Interviewer: The target is a YtkA-like domain-containing protein from Rhodobacterales, possibly a single domain of it: MLSDGRIDVQVYATGNRDVRMDIQFMPDADAIESVDMRPDVNFAMVEMHMDGLTPPLELVEAGVWRVNLKLPMAGLWIVNVGFGEEFAEVQFDAP

The starting binder is an antibody Fv, with residues numbered sequentially along each chain: VH: QVQLQESGAELVRPGASVKLSCKASGYLYTSLATNWVKQRPGQGLEWIGNIIPDTGKANYNQKFKDKATLTVDKSSNTAYIQLSSPTSEDSAVYYCTRPHEETEYWGQGTTLTVSA VL: DIQLTQSPALMSASPGEKVTMTCSASSSVDAVYWYQQKPRSSPKPWIYLTSKLASGVPARFSGSGSGTSYSLTISSMEAEDAATYYCQQGHGSVATFGGGTKLELK

Predicted structure:
């Protein structure tokens, strides 16, 4: 029962292929110990082929993570963020 | 195995609308775009446009915006291209393509022949 | 839309020769993709993100470039390399292909 929870993802694409993403994981009360779990993060282009991109992660505090990276191409992107069996998927444009 | 299966060859009269299909099977990432590419006999590749299945949003090469209409049926995992008012200039092979985790998949191509 | 100009349109090479073909963009792009096509076959992904080889592509192939100037190189021509090569870019969600370079075995 450790997979239940809520994942909040905010993506800030600030131009020149630069991206900041903030992640917050709020497990359900019966799974609170999973708040320390490290996310699985993968970026991919929606329209063009590439290998998945796994960025460096910064732990800000328990359940709060931050990503900064420069993407290889501008365009339409998708990021998947997972905490165990809980997943969020976000599409965004990167100028 | 992921495969893109395109509809069979078509022979149509000028002006008769035609709709070609591209069905994906195997592992599928429903959020990734389906692209359409045209190739006339002995000619190069032309990107027609793409469609993002989650939103239904299509992007078009300006050359084709009045010729092609892209749609998707998410329940059957099938993308479509409809060609309006076909002429001999539309006689070509039409490919569908999709990005995937580690490669790009191409359909086998559908030959469209518009009779003179 | 960004135009891609491939040069030369047609070239030939003997086995063992080094081959270089170019793809020039009308304005700066982030990367290009290359496809190989043989007669009566669909194009095959060949090089992605400018310099990464697709699965199964021989190591004699390489890609390079930035901005408006990109190239595909074969370090030592082999007979099976005779094909047409297309470059592609996808800047701003509108993709374009170059006109192709046909490479023939001399």
């Amino acid at each position: 029962m450790l997979s239940d929870g809520r994942i909040d993802v905010q993506v800030y694409a600030t131009g020149n292929r630069d991206v900041r993403m903030d992640i917050q994981f709020m497990p359900d009360a019966d799974a609170i110990e999973s708040v320390d779990m490290r996310p699985d993060v993968n970026f991919a282009m929606v329209e063009m082929h590439m290998d998945g991109l796994t960025p460096p992660l910064e732990l800000v505090e328990a359940g709060v993570w931050r990503v900064n990276l420069k993407l290889p191409m501008a365009g339409l992107w998708i990021v998947n963020v997972g905490f165990g069996e809980e997943f969020a998927e976000v599409q965004f444009d990167a100028p | 195995q992921v495969q893109l299966q395109e509809s069979g060859a078509e022979l149509v009269r000028p002006g008769a609308s035609v709709k070609l299909s591209c069905k994906a099977s195997g592992y599928l990432y429903t959020s990734l775009a389906t692209n359409w590419v045209k190739q006339r006999p002995g000619q190069g590749l032309e990107w027609i446009g793409n469609i993002i299945p989650d939103t239904g949003k299509a992007n078009y090469n300006q050359k084709f915006k009045d010729k092609a209409t892209l749609t998707v049926d998410k329940s059957s995992n099938t993308a479509y291209i409809q060609l309006s008012s076909p002429t001999s200039e539309d006689s070509a092979v039409y490919y569908c393509t999709r990005p995937h985790e580690e490669t790009e998949y191409w359909g086998q191509g559908t030959t469209l022949t518009v009779s003179a | 839309d960004i135009q891609l100009t491939q040069s030369p349109a047609l070239m030939s090479a003997s086995p063992g020769e080094k081959v270089t073909m170019t793809c020039s963009a009308s304005s700066s792009v982030d990367a290009v993709y290359w496809y190989q096509q043989k007669p009566r076959s669909s194009p095959k992904p060949w090089i992605y993100l400018t310099s990464k080889l697709a699965s199964g592509v021989p190591a004699r192939f390489s890609g390079s470039g930035s901005g408006t100037s990109y190239s595909l190189t074969i370090s030592s021509m082999e007979a099976e390399d005779a094909a047409t090569y297309y470059c592609q870019q996808g800047h701003g969600s509108v993709a374009t292909f170059g006109g192709g370079t046909k490479l023939e075995l001399k």

Where does it sit?

Designer: Every structure and outcome here is a computer prediction, with nothing measured in a lab. The Fv lies over the target's loop from Val46 to Asp51 and the nearby Met73. Heavy Ala33 pairs its backbone with target Val46, and heavy Asn50 hydrogen-bonds to target Glu47. Light Tyr33, Tyr48 and Leu49 cover the target's methionine-rich surface, while light Asp30 forms a salt bridge with target Arg17. We compare each mutant with the incumbent, the best design so far.

Interviewer: Light Gly90, in CDR-L3, only grazes target Met48 and Met73. Which way, if any, does Gly90 to Phe move predicted binding?

Designer: Upward, and this mutant becomes the incumbent. The ring packs on target Met45, Glu47 and Met48. Heavy Tyr29 and Asn35 also gain packing. Glycine probably leaves a space that phenylalanine fills, and flexible, nonpolar methionines mould well around an aromatic ring.

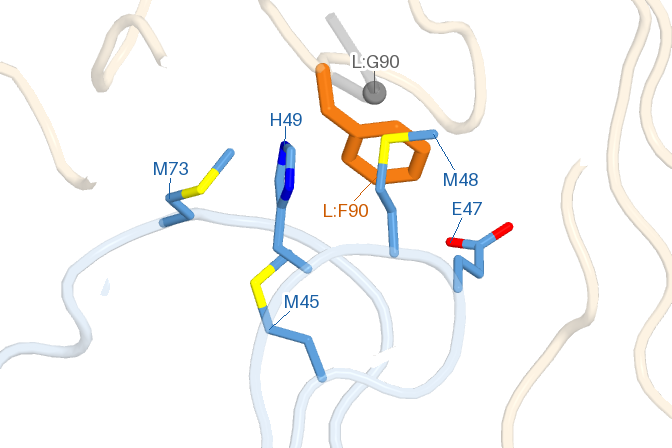
Light Gly90 to Phe beside target Met45, Glu47, Met48, His49 and Met73, with the old residue gray, the new one orange and the target blue. These views use one predicted model apiece and draw its polar contacts as dashes; a bond that most other predictions lack is treated as absent in the text.

Interviewer: Heavy Ser31, in CDR-H1, brushes target Val46 and Ile78. Does Ser31 to Asn improve on the incumbent?

Designer: No, predicted binding is on a par, so serine stays. Asparagine skims the same residues and target Glu89, while heavy Tyr29 loses its packing on target Asn42. One small polar group seems to replace another without gaining a firm partner.

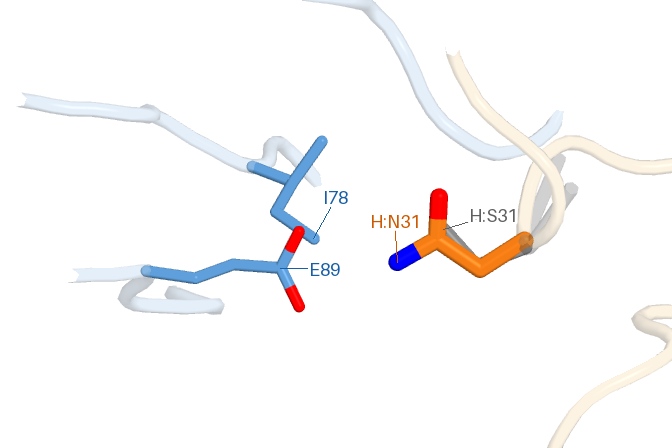
Heavy Ser31 to Asn, with target Ile78 and Glu89.

Interviewer: Heavy Glu102, in CDR-H3, has only glancing contact with target Met50. Is modelled binding diminished by Glu102 to Met?

Designer: It is undiminished, but no better, and the incumbent stands. The new methionine packs on target Met50, as does light Leu49, and heavy Thr103 gains a backbone hydrogen bond with target His49. These look like good matches, so the contacts don't explain the flat result.

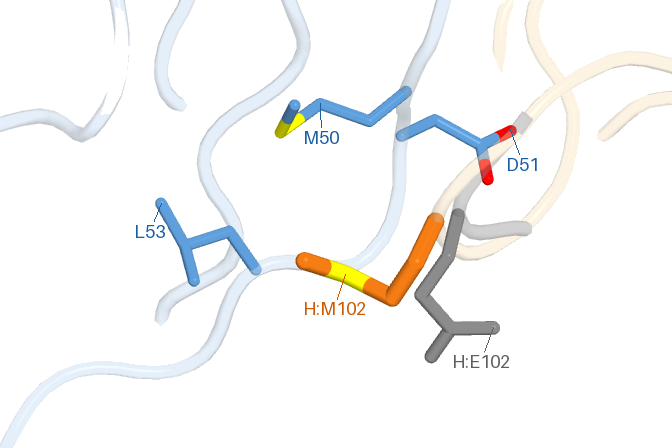
Heavy Glu102 to Met, with target Met50, Asp51 and Leu53.

Interviewer: Heavy Tyr29, in CDR-H1, hydrogen-bonds to target Asn42 and packs on it, Ala44, Asp51 and Ile78. Does Tyr29 to Glu make a better or worse binder?

Designer: Neither, by prediction, and we keep tyrosine. Glutamate gives up those contacts, hydrogen-bonds to target Asn80 and sits near the like charge of target Glu89. Elsewhere, heavy Leu32 gains packing on target Asp51 and heavy Glu101 loses a hydrogen bond to it. The ring appears dispensable despite all it touches.

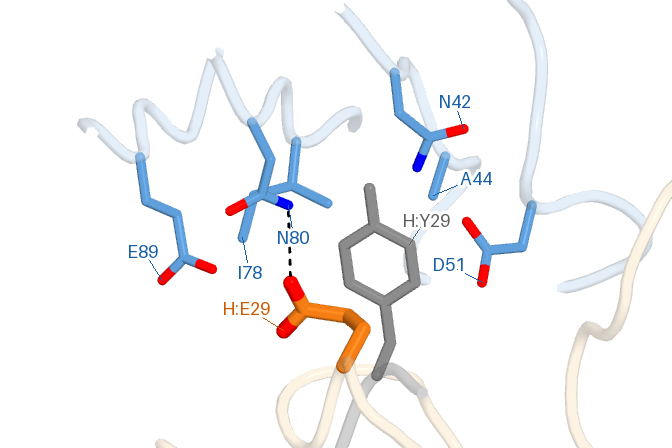
Heavy Tyr29 to Glu, with target Asn42, Ala44, Asp51, Ile78, Asn80 and Glu89.

Interviewer: Light Phe90 rests against target Met45, Glu47 and Met48. Where does Phe90 to Val send predicted binding?

Designer: Downward, so phenylalanine stays. Valine keeps only the packing on target Met48. Heavy Pro99 also loses its packing on target Met50, and heavy Glu101 a hydrogen bond to target Asp51. Being hydrophobic is apparently not enough here: the side chain probably needs size and reach too.

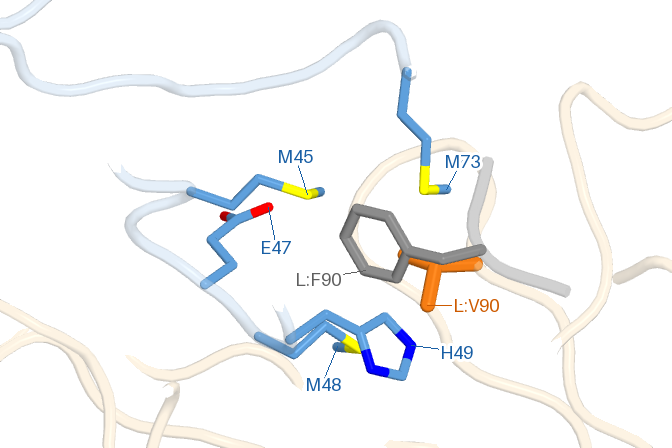
Light Phe90 to Val, with target Met45, Glu47, Met48, His49 and Met73.

Interviewer: Light Ser93, in CDR-L3, hydrogen-bonds to target Glu47. Does Ser93 to Asp bind better than the incumbent?

Designer: No, the prediction is level, and we leave the swap behind. Aspartate packs on target Glu47, but loses the hydrogen bond and brings negative charges together. That it costs so little suggests serine's bond contributes only modestly.

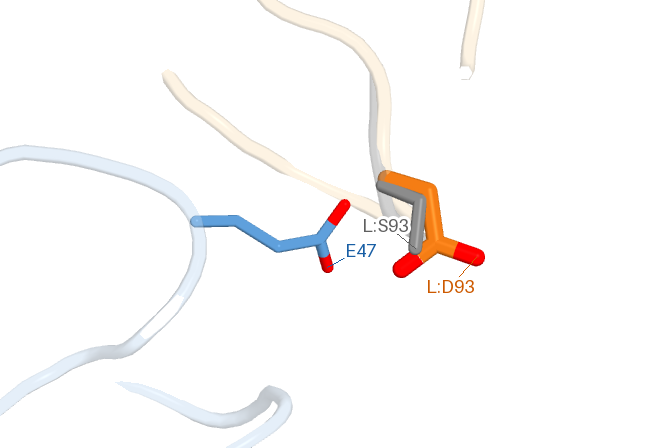
Light Ser93 to Asp, with target Glu47.

Interviewer: Heavy Asn59, in CDR-H2, also hydrogen-bonds to target Glu47. Does Asn59 to Gln weaken predicted binding?

Designer: No, it holds steady, and asparagine remains. The longer amide hardly contacts target Glu47. That glutamate has other partners, which may make this one expendable.

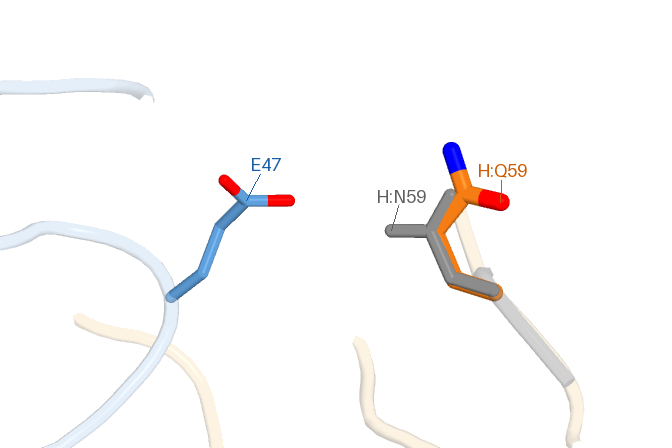
Heavy Asn59 to Gln, with target Glu47.

Interviewer: Heavy Glu101, in CDR-H3, hydrogen-bonds through its backbone to target Asp51. Is Glu101 to Asp better or worse?

Designer: Modelled binding stays comparable, so the incumbent is unchanged. The backbone bonding survives, although the shorter side chain puts its charge near target Asp51. A contact made by the main chain can plausibly tolerate such a swap.

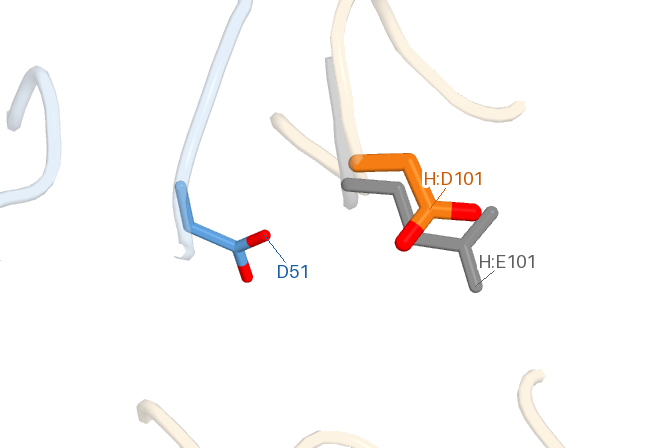
Heavy Glu101 to Asp, with target Asp51.

Interviewer: Next door, heavy His100 makes a backbone-to-backbone hydrogen bond with target His49. In what direction, if any, does His100 to Asp move binding?

Designer: Upward in the prediction, giving a new incumbent. Aspartate still has a backbone hydrogen bond to target His49, and most changes occur in CDR-H1. Heavy Ser31 gains a hydrogen bond to target Glu89, and heavy Ala33 packs on target Val46. Heavy Tyr29 leaves target Asn42, Ala44 and Asp51 and bonds to target Asn80. Removing the ring may let the loops settle differently, but the local contacts don't explain the gain.

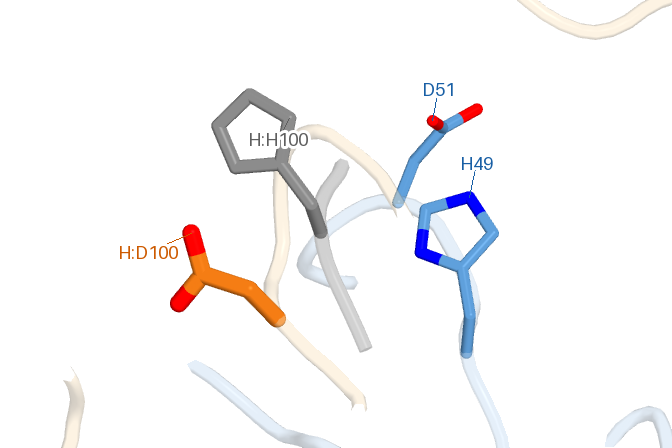
Heavy His100 to Asp, with target His49 and Asp51.

Interviewer: Now a combination: heavy Tyr29 to Ser, Ser31 to Lys and Thr103 to Asn, with light Ser93 to His. Heavy Tyr29 currently packs on target Ile78 and hydrogen-bonds to target Asn80 and Glu89. Heavy Ser31 also bonds to that glutamate, heavy Thr103 in CDR-H3 has a backbone bond to target His49, and light Ser93 bonds to target Glu47. Does predicted binding improve?

Designer: Yes, and all four swaps enter the incumbent. Heavy Lys31 packs on target Ile78 and forms a salt bridge with target Glu89. Light His93 hydrogen-bonds to target Glu47 and Asp93 and packs on Glu47 and Gly75. Heavy Asn103 keeps the backbone bond, while heavy Ser29 has no stable contact. Other contacts come and go, including the loss of heavy Asp54's bond to target Gln91. Longer hydrogen-bond donors plausibly suit these acidic patches, but no single swap can take the credit.

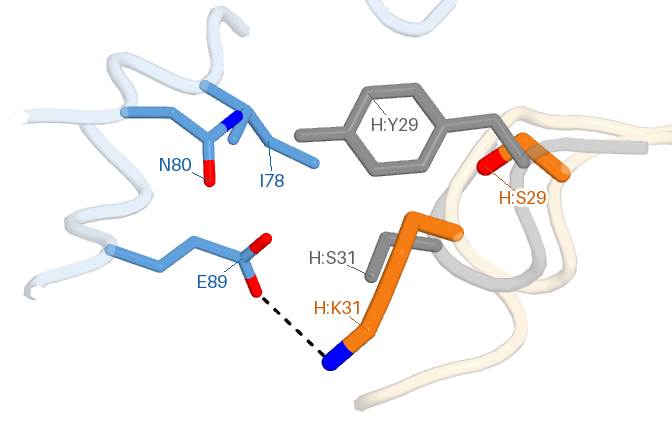
Heavy Ser31 to Lys and Tyr29 to Ser, with target Ile78, Asn80 and Glu89.

Interviewer: Another mutant combines heavy Leu32 to Ile and Thr55 to Arg with light Phe90 to Arg and His93 to Phe. Heavy Leu32, in CDR-H1, packs on target Val46, and heavy Thr55, in CDR-H2, grazes target Gln91. Light Phe90 packs on target Met45, Glu47, Met48 and Met73, and light His93 bonds to target Glu47 and Asp93. Is predicted binding diminished?

Designer: Yes, greatly, and none of these swaps is kept. The model finds no reliable placement for this mutant, so it has no new contacts to describe. Arginine at light 90 would put a charge among methionines, and phenylalanine at light 93 cannot make histidine's hydrogen bonds. Either could hurt, but the heavy swaps cannot be ruled out.

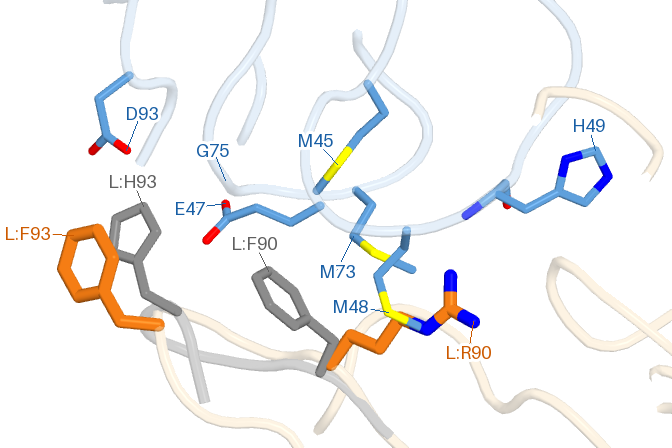
Light Phe90 to Arg and His93 to Phe, overlaid on the incumbent's pose, with target Met45, Glu47, Met48, His49, Met73, Gly75 and Asp93.

Interviewer: Heavy Asn35, in CDR-H1, hydrogen-bonds to the backbone of target Glu47. Does Asn35 to Asp give a better or worse binder?

Designer: A comparable one in the model, so asparagine stays. Aspartate, which lacks the amide donor, scarcely touches target Glu47. Heavy Ala33 and Asn50 lose contacts with that residue too, and light Lys52 loses a salt bridge with target Asp51. The contacts alone don't explain why this is tolerated.

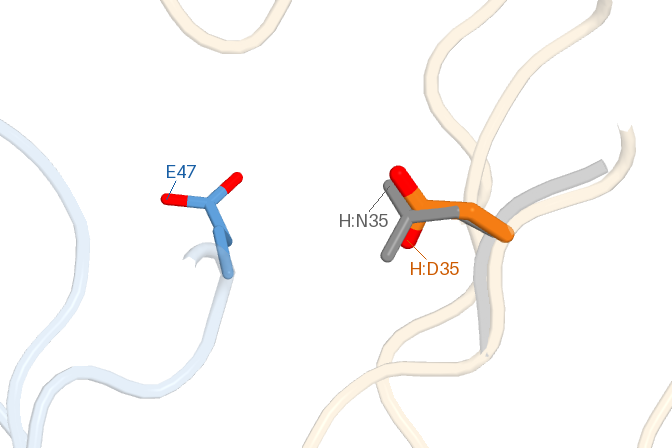
Heavy Asn35 to Asp, with target Glu47.

Interviewer: Back to heavy Leu32, which packs on target Val46. Which way does Leu32 to Arg on its own shift predicted binding?

Designer: Neither way, and we keep leucine. Arginine still packs on target Val46, probably using the nonpolar stem of its side chain. Heavy Pro99 gains packing on target Glu47, while light Lys52 loses its salt bridge.

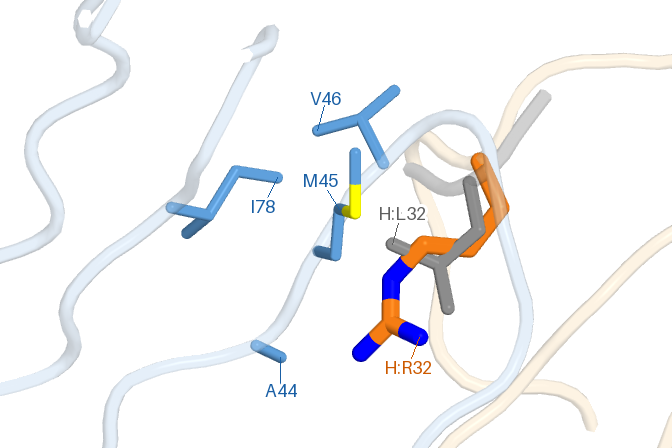
Heavy Leu32 to Arg, with target Ala44, Met45, Val46 and Ile78.

Interviewer: In the incumbent, heavy Asp100 now only skims target His49 and Met50. Does Asp100 to Asn improve binding?

Designer: No, the prediction is on a par, and aspartate remains. Asparagine is just as loosely engaged, and heavy Asn50 loses its bond to target Glu47. The negative charge seems unnecessary here, so the earlier gain may owe more to replacing histidine with something smaller.

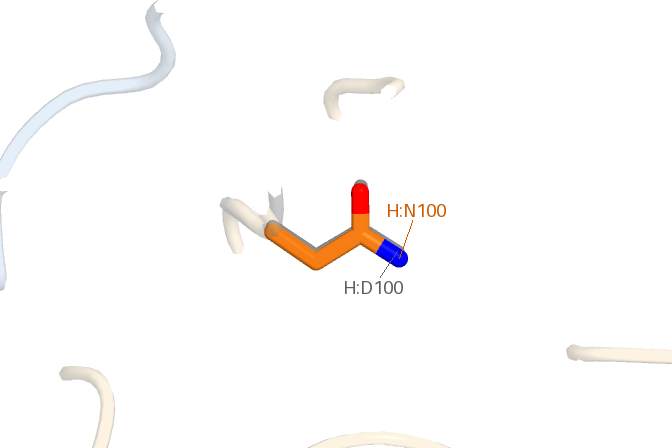
Heavy Asp100 to Asn, with no target residue near enough to be drawn.

Interviewer: Heavy Glu102 now brushes target His49. Is modelled binding diminished by Glu102 to Ser?

Designer: It is essentially unchanged, and the incumbent stands. Serine makes the same faint contact. With methionine also making no difference earlier, this side chain appears to matter little.

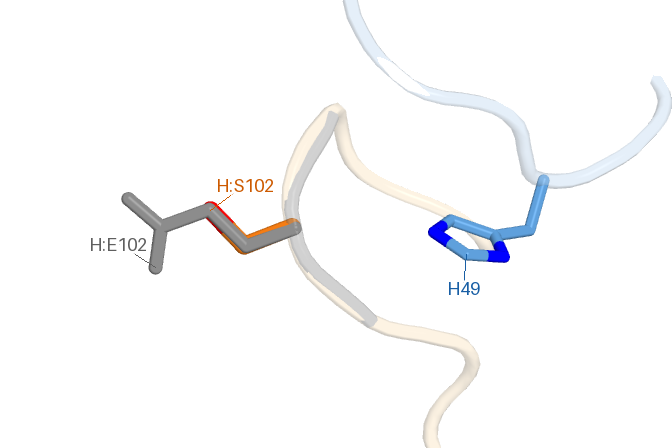
Heavy Glu102 to Ser, with target His49.

Interviewer: Which design is best overall?

Designer: The one carrying heavy Ser29, Lys31, Asp100 and Asn103 with light Phe90 and His93. Its interface is confidently modelled, and it is predicted to bind far better than the start. Its sequence is: VH: QVQLQESGAELVRPGASVKLSCKASGYLSTKLATNWVKQRPGQGLEWIGNIIPDTGKANYNQKFKDKATLTVDKSSNTAYIQLSSPTSEDSAVYYCTRPDEENEYWGQGTTLTVSA VL: DIQLTQSPALMSASPGEKVTMTCSASSSVDAVYWYQQKPRSSPKPWIYLTSKLASGVPARFSGSGSGTSYSLTISSMEAEDAATYYCQQFHGHVATFGGGTKLELK

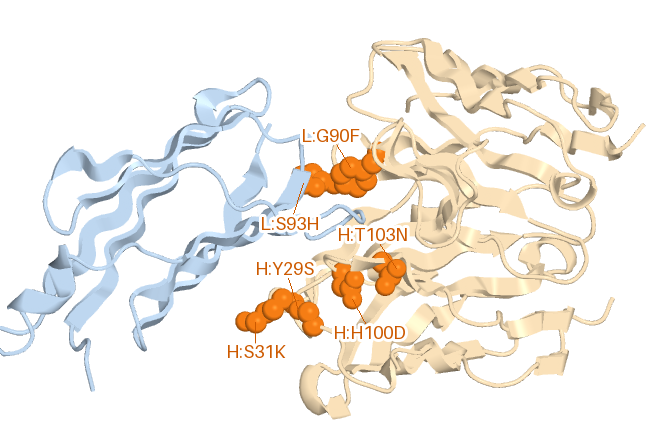
The whole final complex, with the target pale blue, the binder pale orange and side chains that differ from the start as orange spheres.

Interviewer: What does this target want from a binder?

Designer: The predictions favor a large aromatic at light 90, against target Met45, Met48 and Met73. Light Tyr33, Tyr48 and Leu49 extend that cover over target His49 and Met50, and heavy Ala33 and Ile52 hold target Val46, although those positions are never varied.

Around that core, the favored design meets target charges with complementary partners: heavy Lys31 at target Glu89, light His93 at target Glu47 and Asp93, light Lys52 at target Asp51, and light Asp30 at target Arg17. The first two are supported only as part of a combination. Heavy 100 does well with a small polar residue, while heavy 29, 32 and 102 accept quite different side chains.

The predictions argue against shrinking light 90, and against the combination that puts a charge there and removes the donor at light 93. Adding acids beside the target's own acids brings no predicted gain.